Student: The target is the sporulation/spore germination protein from Clostridiaceae.

Target sequence: MKKVLGSSMGVVLVCSSLMLSSCSLSSDKANEKLNSKVENVKLYKENGQALDLNLYFDASQSEKKAEIGEEERLIKKDELIGELIVNELIKGPGLESKLKPILPKSTKLLSFSINNDIAFINLSGDARVPMTPVKEEAVLKSLVTSLEQLSSVKKIKIQIDNKDTDTLGGNFDISKPFGEDDIIGRRKK

Starting minibinder: SSEEERRLLREFAGITQEEFDRFLMELLKARRAYIRSGGDPGYRAVFRRMLFILLVMKKALRRQ

All structures and outcomes here are computed predictions, untested by experiment.

How does changing the binder's glutamate 19 to aspartate and arginine 31 to tyrosine affect binding strength?

Tutor: Predicted strength increases, and both substitutions enter the baseline. The binder shifts, and position 19 gives up faint contacts with target Val4, Leu5 and Ser8. Tyr31 rests against target Leu84, as arginine does. A ring may suit that leucine better, but neither substitution is tested alone.

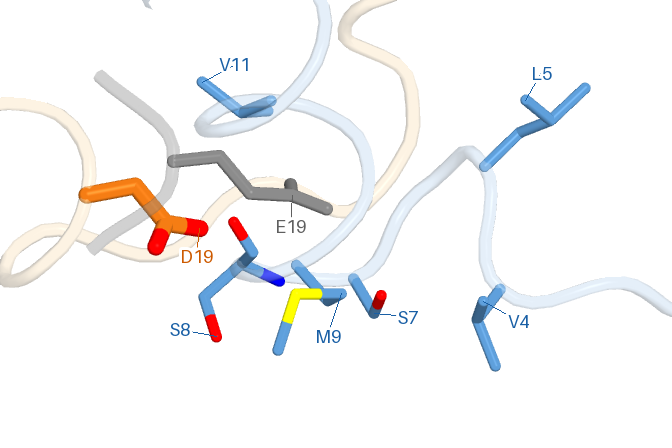
Glutamate 19 to aspartate, with the old side chain gray, the new one orange, and target residues including Val4, Leu5 and Ser8 blue. In every panel, a dashed line is a polar contact in that particular model; a bond that most other predictions lack is treated as absent in the text.

Student: What's the effect of leucine 54 to glutamine?

Tutor: Negative, by prediction. Leu54 sits against target Ile81, which glutamine only grazes, so this spot probably prefers a hydrophobic side chain. As the binder moves, its Leu28 leaves target Leu80 and its Leu27 meets target Leu84.

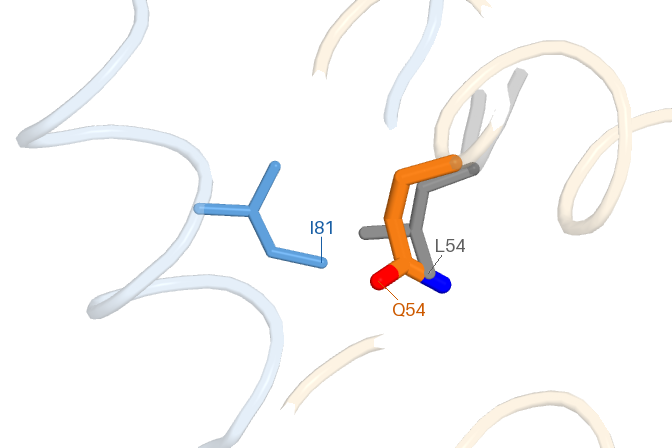
Leucine 54 to glutamine, beside target Ile81.

Student: Are tyrosine 31 to alanine and tyrosine 43 to isoleucine likely to reinforce the interaction?

Tutor: No, they're predicted to undermine it badly, leaving no reliable placement. Alanine removes the ring lying against target Leu84. Binder Tyr43 has no consistent target contact, so I suspect position 31, though either could matter.

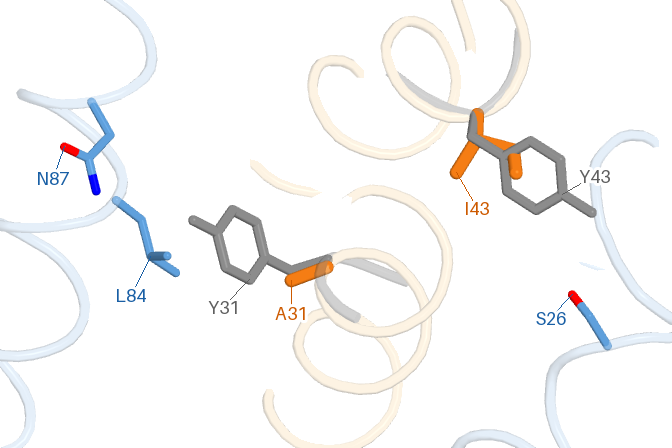
Tyrosine 31 to alanine and tyrosine 43 to isoleucine, overlaid on the earlier pose with target Ser26, Leu84 and Asn87.

Student: After arginine 44 to aspartate and arginine 62 to threonine, how does the mutant compare with the baseline?

Tutor: It's predicted to bind far worse, and its position is uncertain. Arg44 forms a salt bridge with target Glu88, touches Lys91 and hydrogen-bonds to the Gly92 and Pro93 backbone. Aspartate may repel Glu88, but replacing Arg62, which leans on target Ser151, could also contribute.

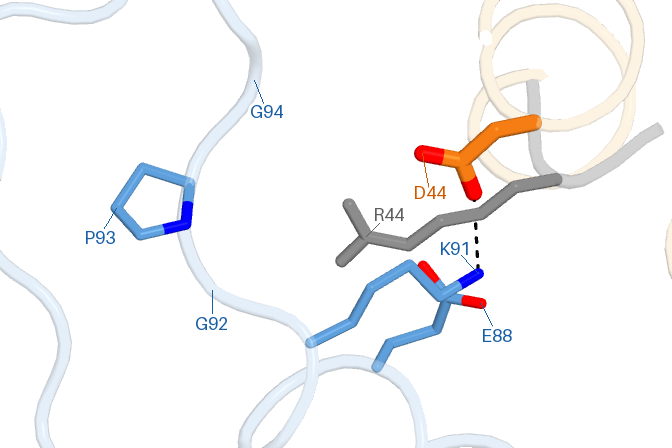
Arginine 44 to aspartate, near target Glu88 and Lys91 through Gly94.

Student: What does tyrosine 34 to phenylalanine do to binding strength?

Tutor: Computed strength decreases, with no dependable pose. Tyr34 only brushes target Glu88 and Lys91, but phenylalanine lacks just the hydroxyl, suggesting that this polar group suits those charged neighbors.

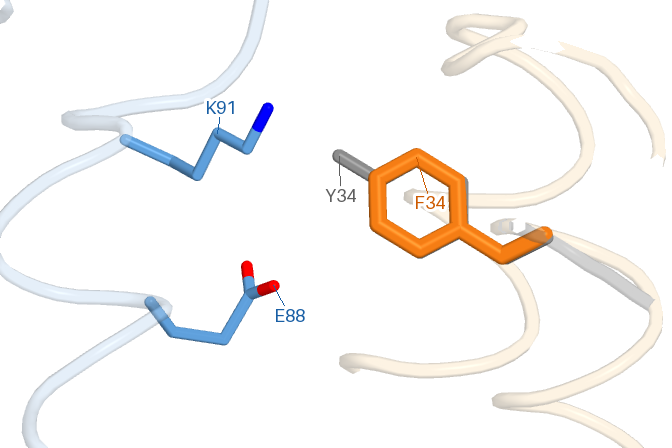
Tyrosine 34 to phenylalanine, overlaid on the earlier pose with target Glu88 and Lys91.

Student: Briefly, what's the effect of phenylalanine 23 to tyrosine?

Tutor: Positive in the prediction, so Tyr23 joins the baseline. The binder repositions, but neither ring holds a steady target contact, so the contacts don't explain the gain.

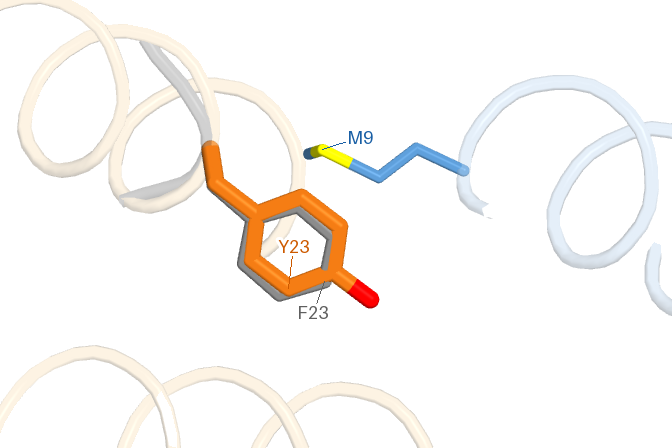
Phenylalanine 23 to tyrosine near target Met9, with the old binder overlaid on the new pose.

Student: Should aspartate 21 to glutamine and tyrosine 31 to leucine strengthen the interaction?

Tutor: No, a large weakening is expected, with no clear docking. In the baseline, Asp21 pairs with target Lys77, while Tyr31 hydrogen-bonds to target Asn35 and lies against Val38 and Leu84. Glutamine lacks the charge and leucine the ring and hydroxyl; either loss could be responsible.

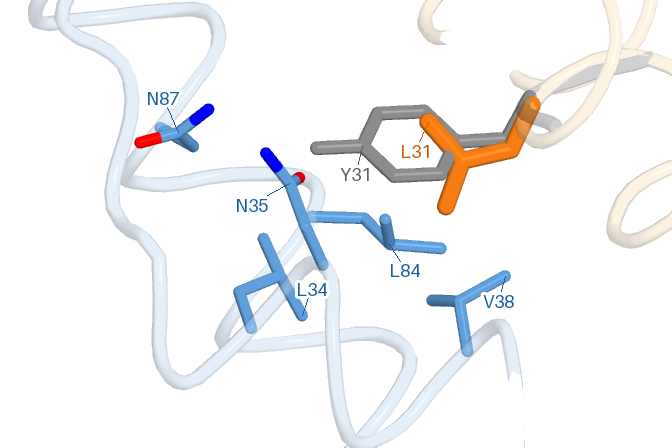
Tyrosine 31 to leucine, overlaid on the earlier pose near target Asn35, Val38 and Leu84.

Student: With glutamine 17 to tyrosine and leucine 55 to serine, how does binding compare?

Tutor: It's modelled as far worse than the baseline, without a trustworthy pose. Gln17 only skims target Gly48 and Lys77, whereas Leu55 nestles against target Ile85 and Gln149. Small, polar serine probably sacrifices that packing, though the bulky tyrosine may also interfere.

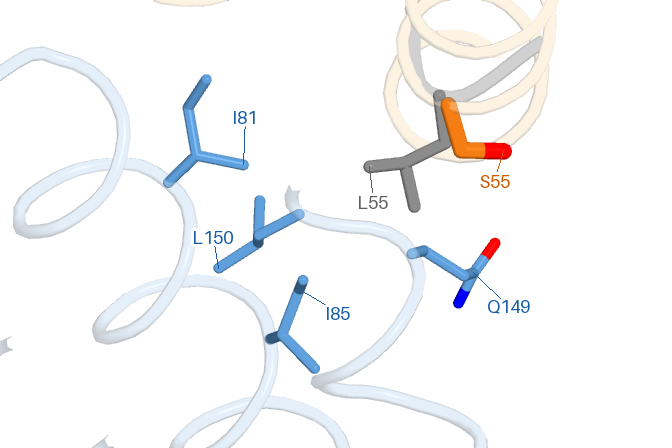
Leucine 55 to serine, overlaid on the earlier pose near target Ile85 and Gln149.

Student: What impact do arginine 36 to lysine and arginine 48 to glutamine have?

Tutor: Predicted binding strength falls sharply, and placement becomes unreliable. Arg48 makes a salt bridge to target Glu88 and a hydrogen bond to the Gly92 backbone. Position 36 keeps its charge and has no regular partner in the baseline, so neutralizing Arg48 is the likelier cause.

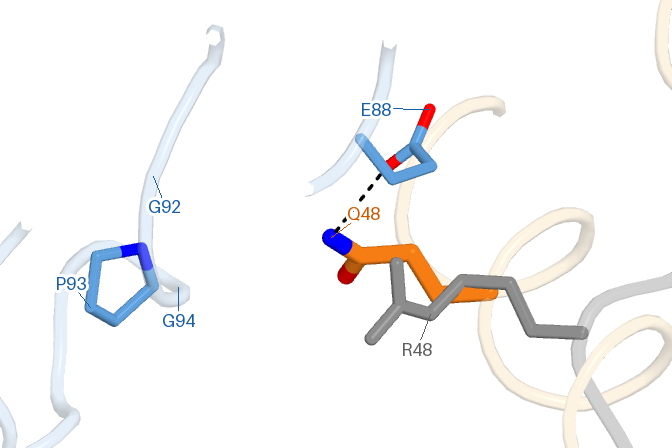
Arginine 48 to glutamine, near target Glu88 and Gly92.

Student: How do isoleucine 53 to threonine and lysine 58 to glutamine affect binding?

Tutor: Positively, as modelled, and both carry forward. Position 58 trades its salt bridge with target Asp78 for a hydrogen bond, still touches Leu150, and adds packing and a backbone hydrogen bond with Ser151. In the adjusted pose, Thr53 grazes target Met9 and binder Arg44 meets target Lys91. Glutamine's amide can both donate and accept hydrogen bonds, which may help, but the gain belongs to the pair.

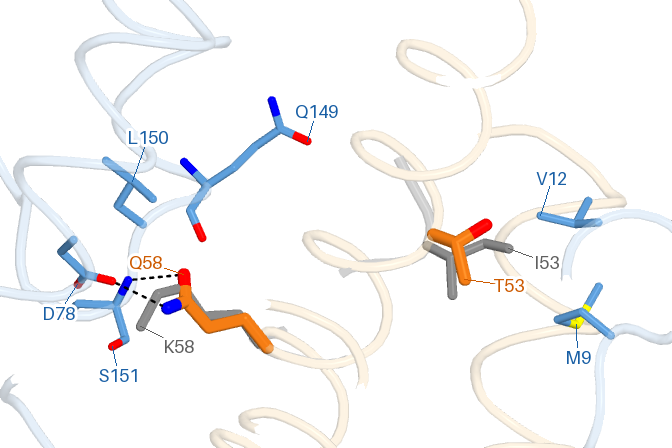
Lysine 58 to glutamine and isoleucine 53 to threonine, with target Met9, Asp78, Leu150 and Ser151.

Student: Is the interaction likely to be reinforced by glutamine 17 to glutamate and arginine 44 to glutamine?

Tutor: Yes, the prediction favors it, and this becomes the baseline. Yet Glu17 loosens contact with target Gly48, and Gln44 gives up the salt bridge to target Glu88 and the backbone hydrogen bonds. The binder resettles, its Arg48 gaining a hydrogen bond to the Glu88 backbone and its Gln58 leaving target Leu150. These contacts don't readily explain the improvement.

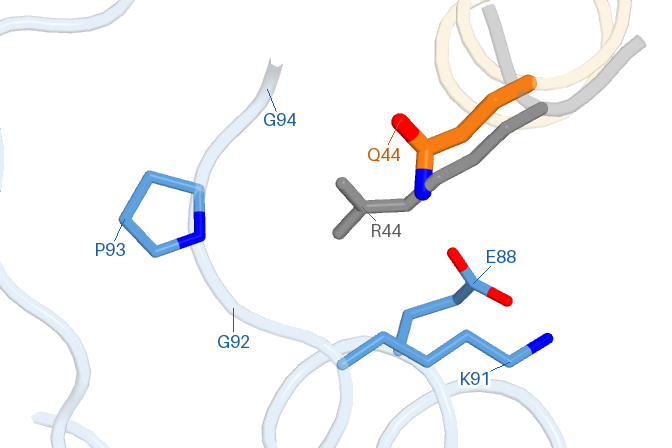
Arginine 44 to glutamine, near target Glu88 and Lys91 through Gly94.

Student: Following isoleucine 15 to aspartate, how does the mutant compare?

Tutor: It's expected to bind far worse than the baseline, with no settled pose. Ile15 lies in a binder loop without lasting target contact, so the interface offers no explanation. A charge there might disturb the binder's own fold.

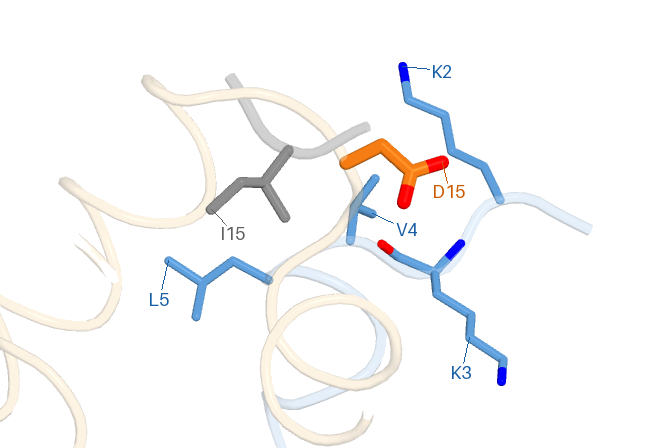
Isoleucine 15 to aspartate, overlaid on the earlier pose with target Lys2 through Leu5.

Student: How does binding strength respond to valine 56 to isoleucine and glutamine 58 to methionine?

Tutor: It decreases in the prediction. The binder moves, and position 56 still has no steady partner. Met58 lies against target Leu150 and Ser151 but loses glutamine's hydrogen bonds to Asp78 and Ser151, suggesting that packing cannot replace them.

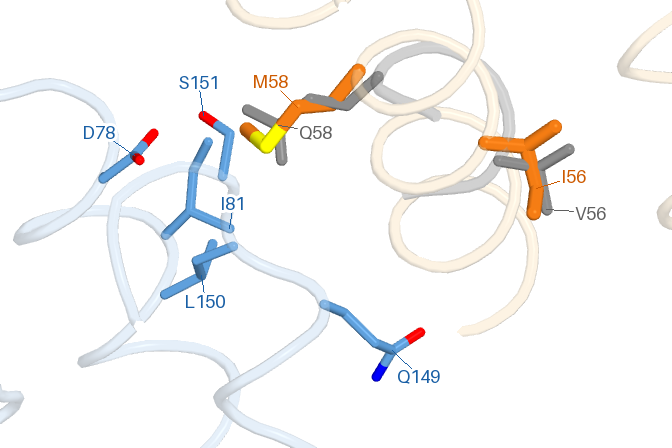
Glutamine 58 to methionine and valine 56 to isoleucine, with target Asp78, Leu150 and Ser151.

Student: In short, what's the effect of tyrosine 23 to glutamate and tyrosine 34 to asparagine?

Tutor: Strongly negative, by prediction, with the docking unresolved. In this baseline, Tyr23 rests on target Leu5 and Val12, and Tyr34 hydrogen-bonds to target Lys91. Glutamate probably suits those hydrophobic residues poorly, and asparagine may not reach the lysine.

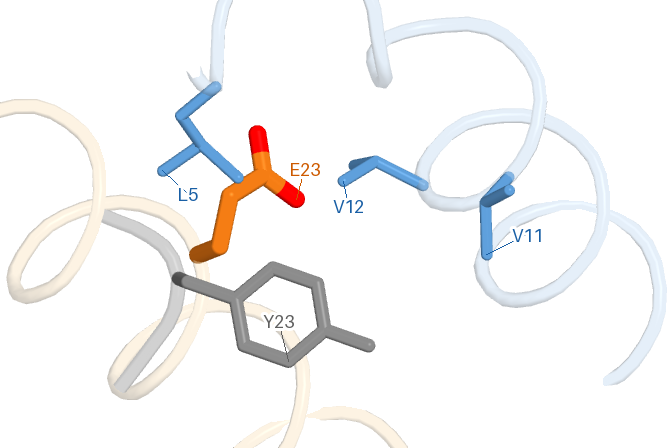
Tyrosine 23 to glutamate, overlaid on the earlier pose with target Leu5, Val11 and Val12.

Student: Would methionine 57 to tyrosine reinforce the interaction?

Tutor: No, it's predicted to weaken it. Met57 has no stable target contact, while tyrosine brushes target Leu5 and, in the altered pose, binder Glu17 pairs with target Lys77. Those gains leave the decline unexplained.

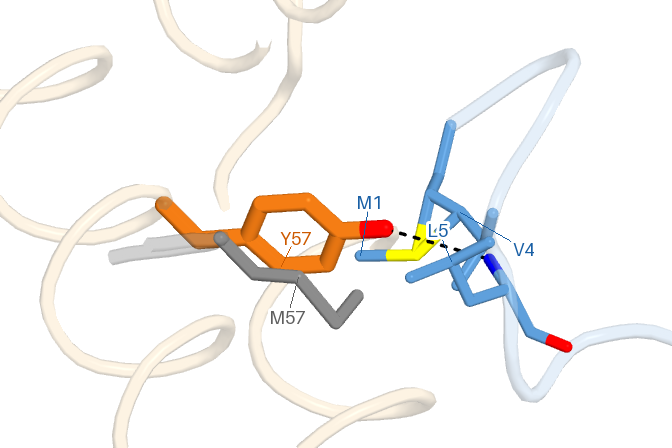
Methionine 57 to tyrosine, near target Met1, Val4 and Leu5.

Student: How does glutamine 44 to serine compare with the baseline?

Tutor: Computed binding is far worse, and the mutant can't be placed reliably. Gln44 only lightly touches target Glu88, Lys91 and Gly94. Serine may be too short, but such faint contacts hardly explain so large a loss.

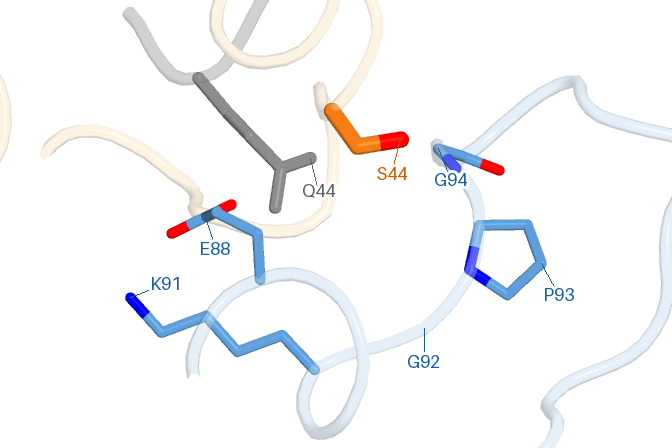
Glutamine 44 to serine, overlaid on the earlier pose near target Glu88, Lys91 and Gly94.

Student: What's the impact of isoleucine 35 to phenylalanine?

Tutor: Predicted binding strength rises, and Phe35 is kept. Isoleucine contacts only target Asn35, while the ring spans Asn31, Glu32 and Asn35, plausibly covering that helix better. With the accompanying shift, binder Tyr31 settles against target Asn35, and binder Tyr34 gains packing and a hydrogen bond with target Glu88. Binder Arg36 loses its salt bridge to target Glu39.

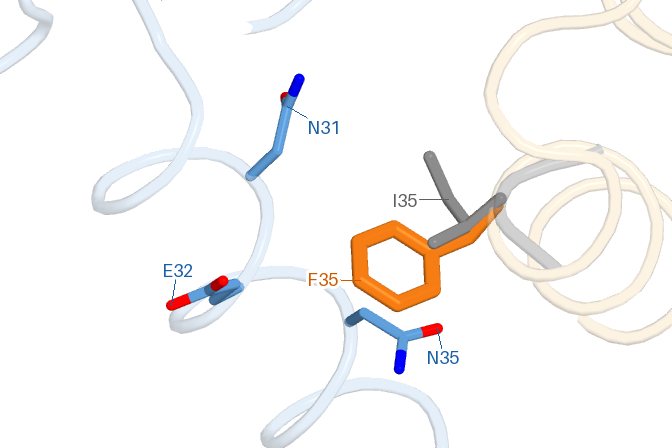
Isoleucine 35 to phenylalanine near target Asn31, Glu32 and Asn35, with the old binder overlaid on the new pose.

Student: What's the effect of glutamine 44 to lysine?

Tutor: Negative, and the predicted loss is large. Glutamine grazes target Glu88 and Gly94; lysine skims more of that region without forming a salt bridge. Binder Tyr34 loses its hold on Glu88, and binder Gln58 loses a hydrogen bond to target Ser151, so the cost may come from the changed pose.

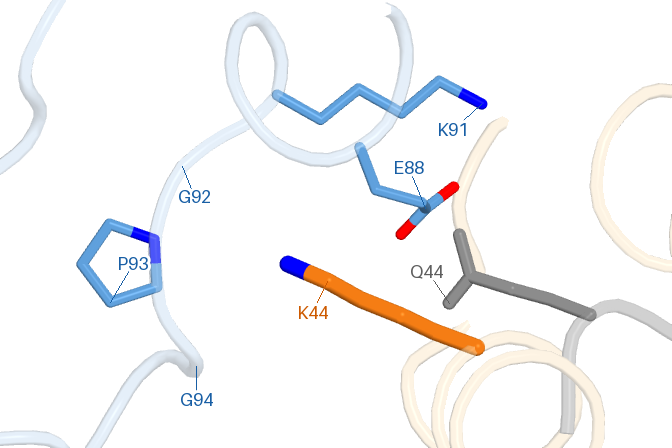
Glutamine 44 to lysine, near target Glu88 and Lys91 through Gly94.

Student: Which design comes out best?

Tutor: The baseline carrying Glu17, Asp19, Tyr23, Tyr31, Phe35, Gln44, Thr53 and Gln58. It's predicted to bind far better than the start, with a confidently modelled interface.

Final sequence: SSEEERRLLREFAGITEEDFDRYLMELLKAYRAYFRSGGDPGYQAVFRRMLFTLLVMQKALRRQ

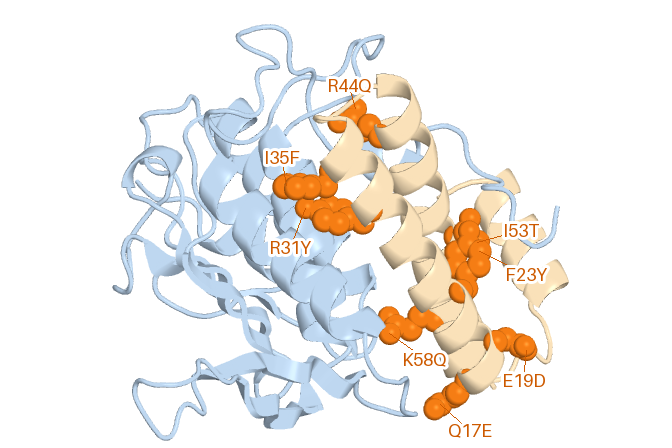
The final complex, with the target pale blue, the binder pale orange and side chains differing from the start as orange spheres.

Student: What does this target want from a binder?

Tutor: The predictions favor a hydrophobic center, with binder leucines 24, 28, 51, 54 and 55 and Phe47 covering target Leu80, Ile81, Leu84 and Ile85. Beside it, they favor the binder's aromatic Tyr31 and Phe35 along the target helix from Asn31 to Val38.

Polar partners surround that center: binder Asp21 for target Lys77, binder Arg48 and the Tyr34 hydroxyl for target Glu88, and binder Gln58 for target Asp78 and Ser151. Support for positions 21, 31, 48, 55 and 58 comes from paired substitutions, so it is less certain.

On the binder, the predictions argue against polar replacements for Leu54 or Leu55, aspartate at 15, tyrosine at 57, and removing the ring at 31 or the hydroxyl at 34. At 44 they prefer glutamine to serine or lysine, so a nearby target glutamate is not reason enough to add a positive charge.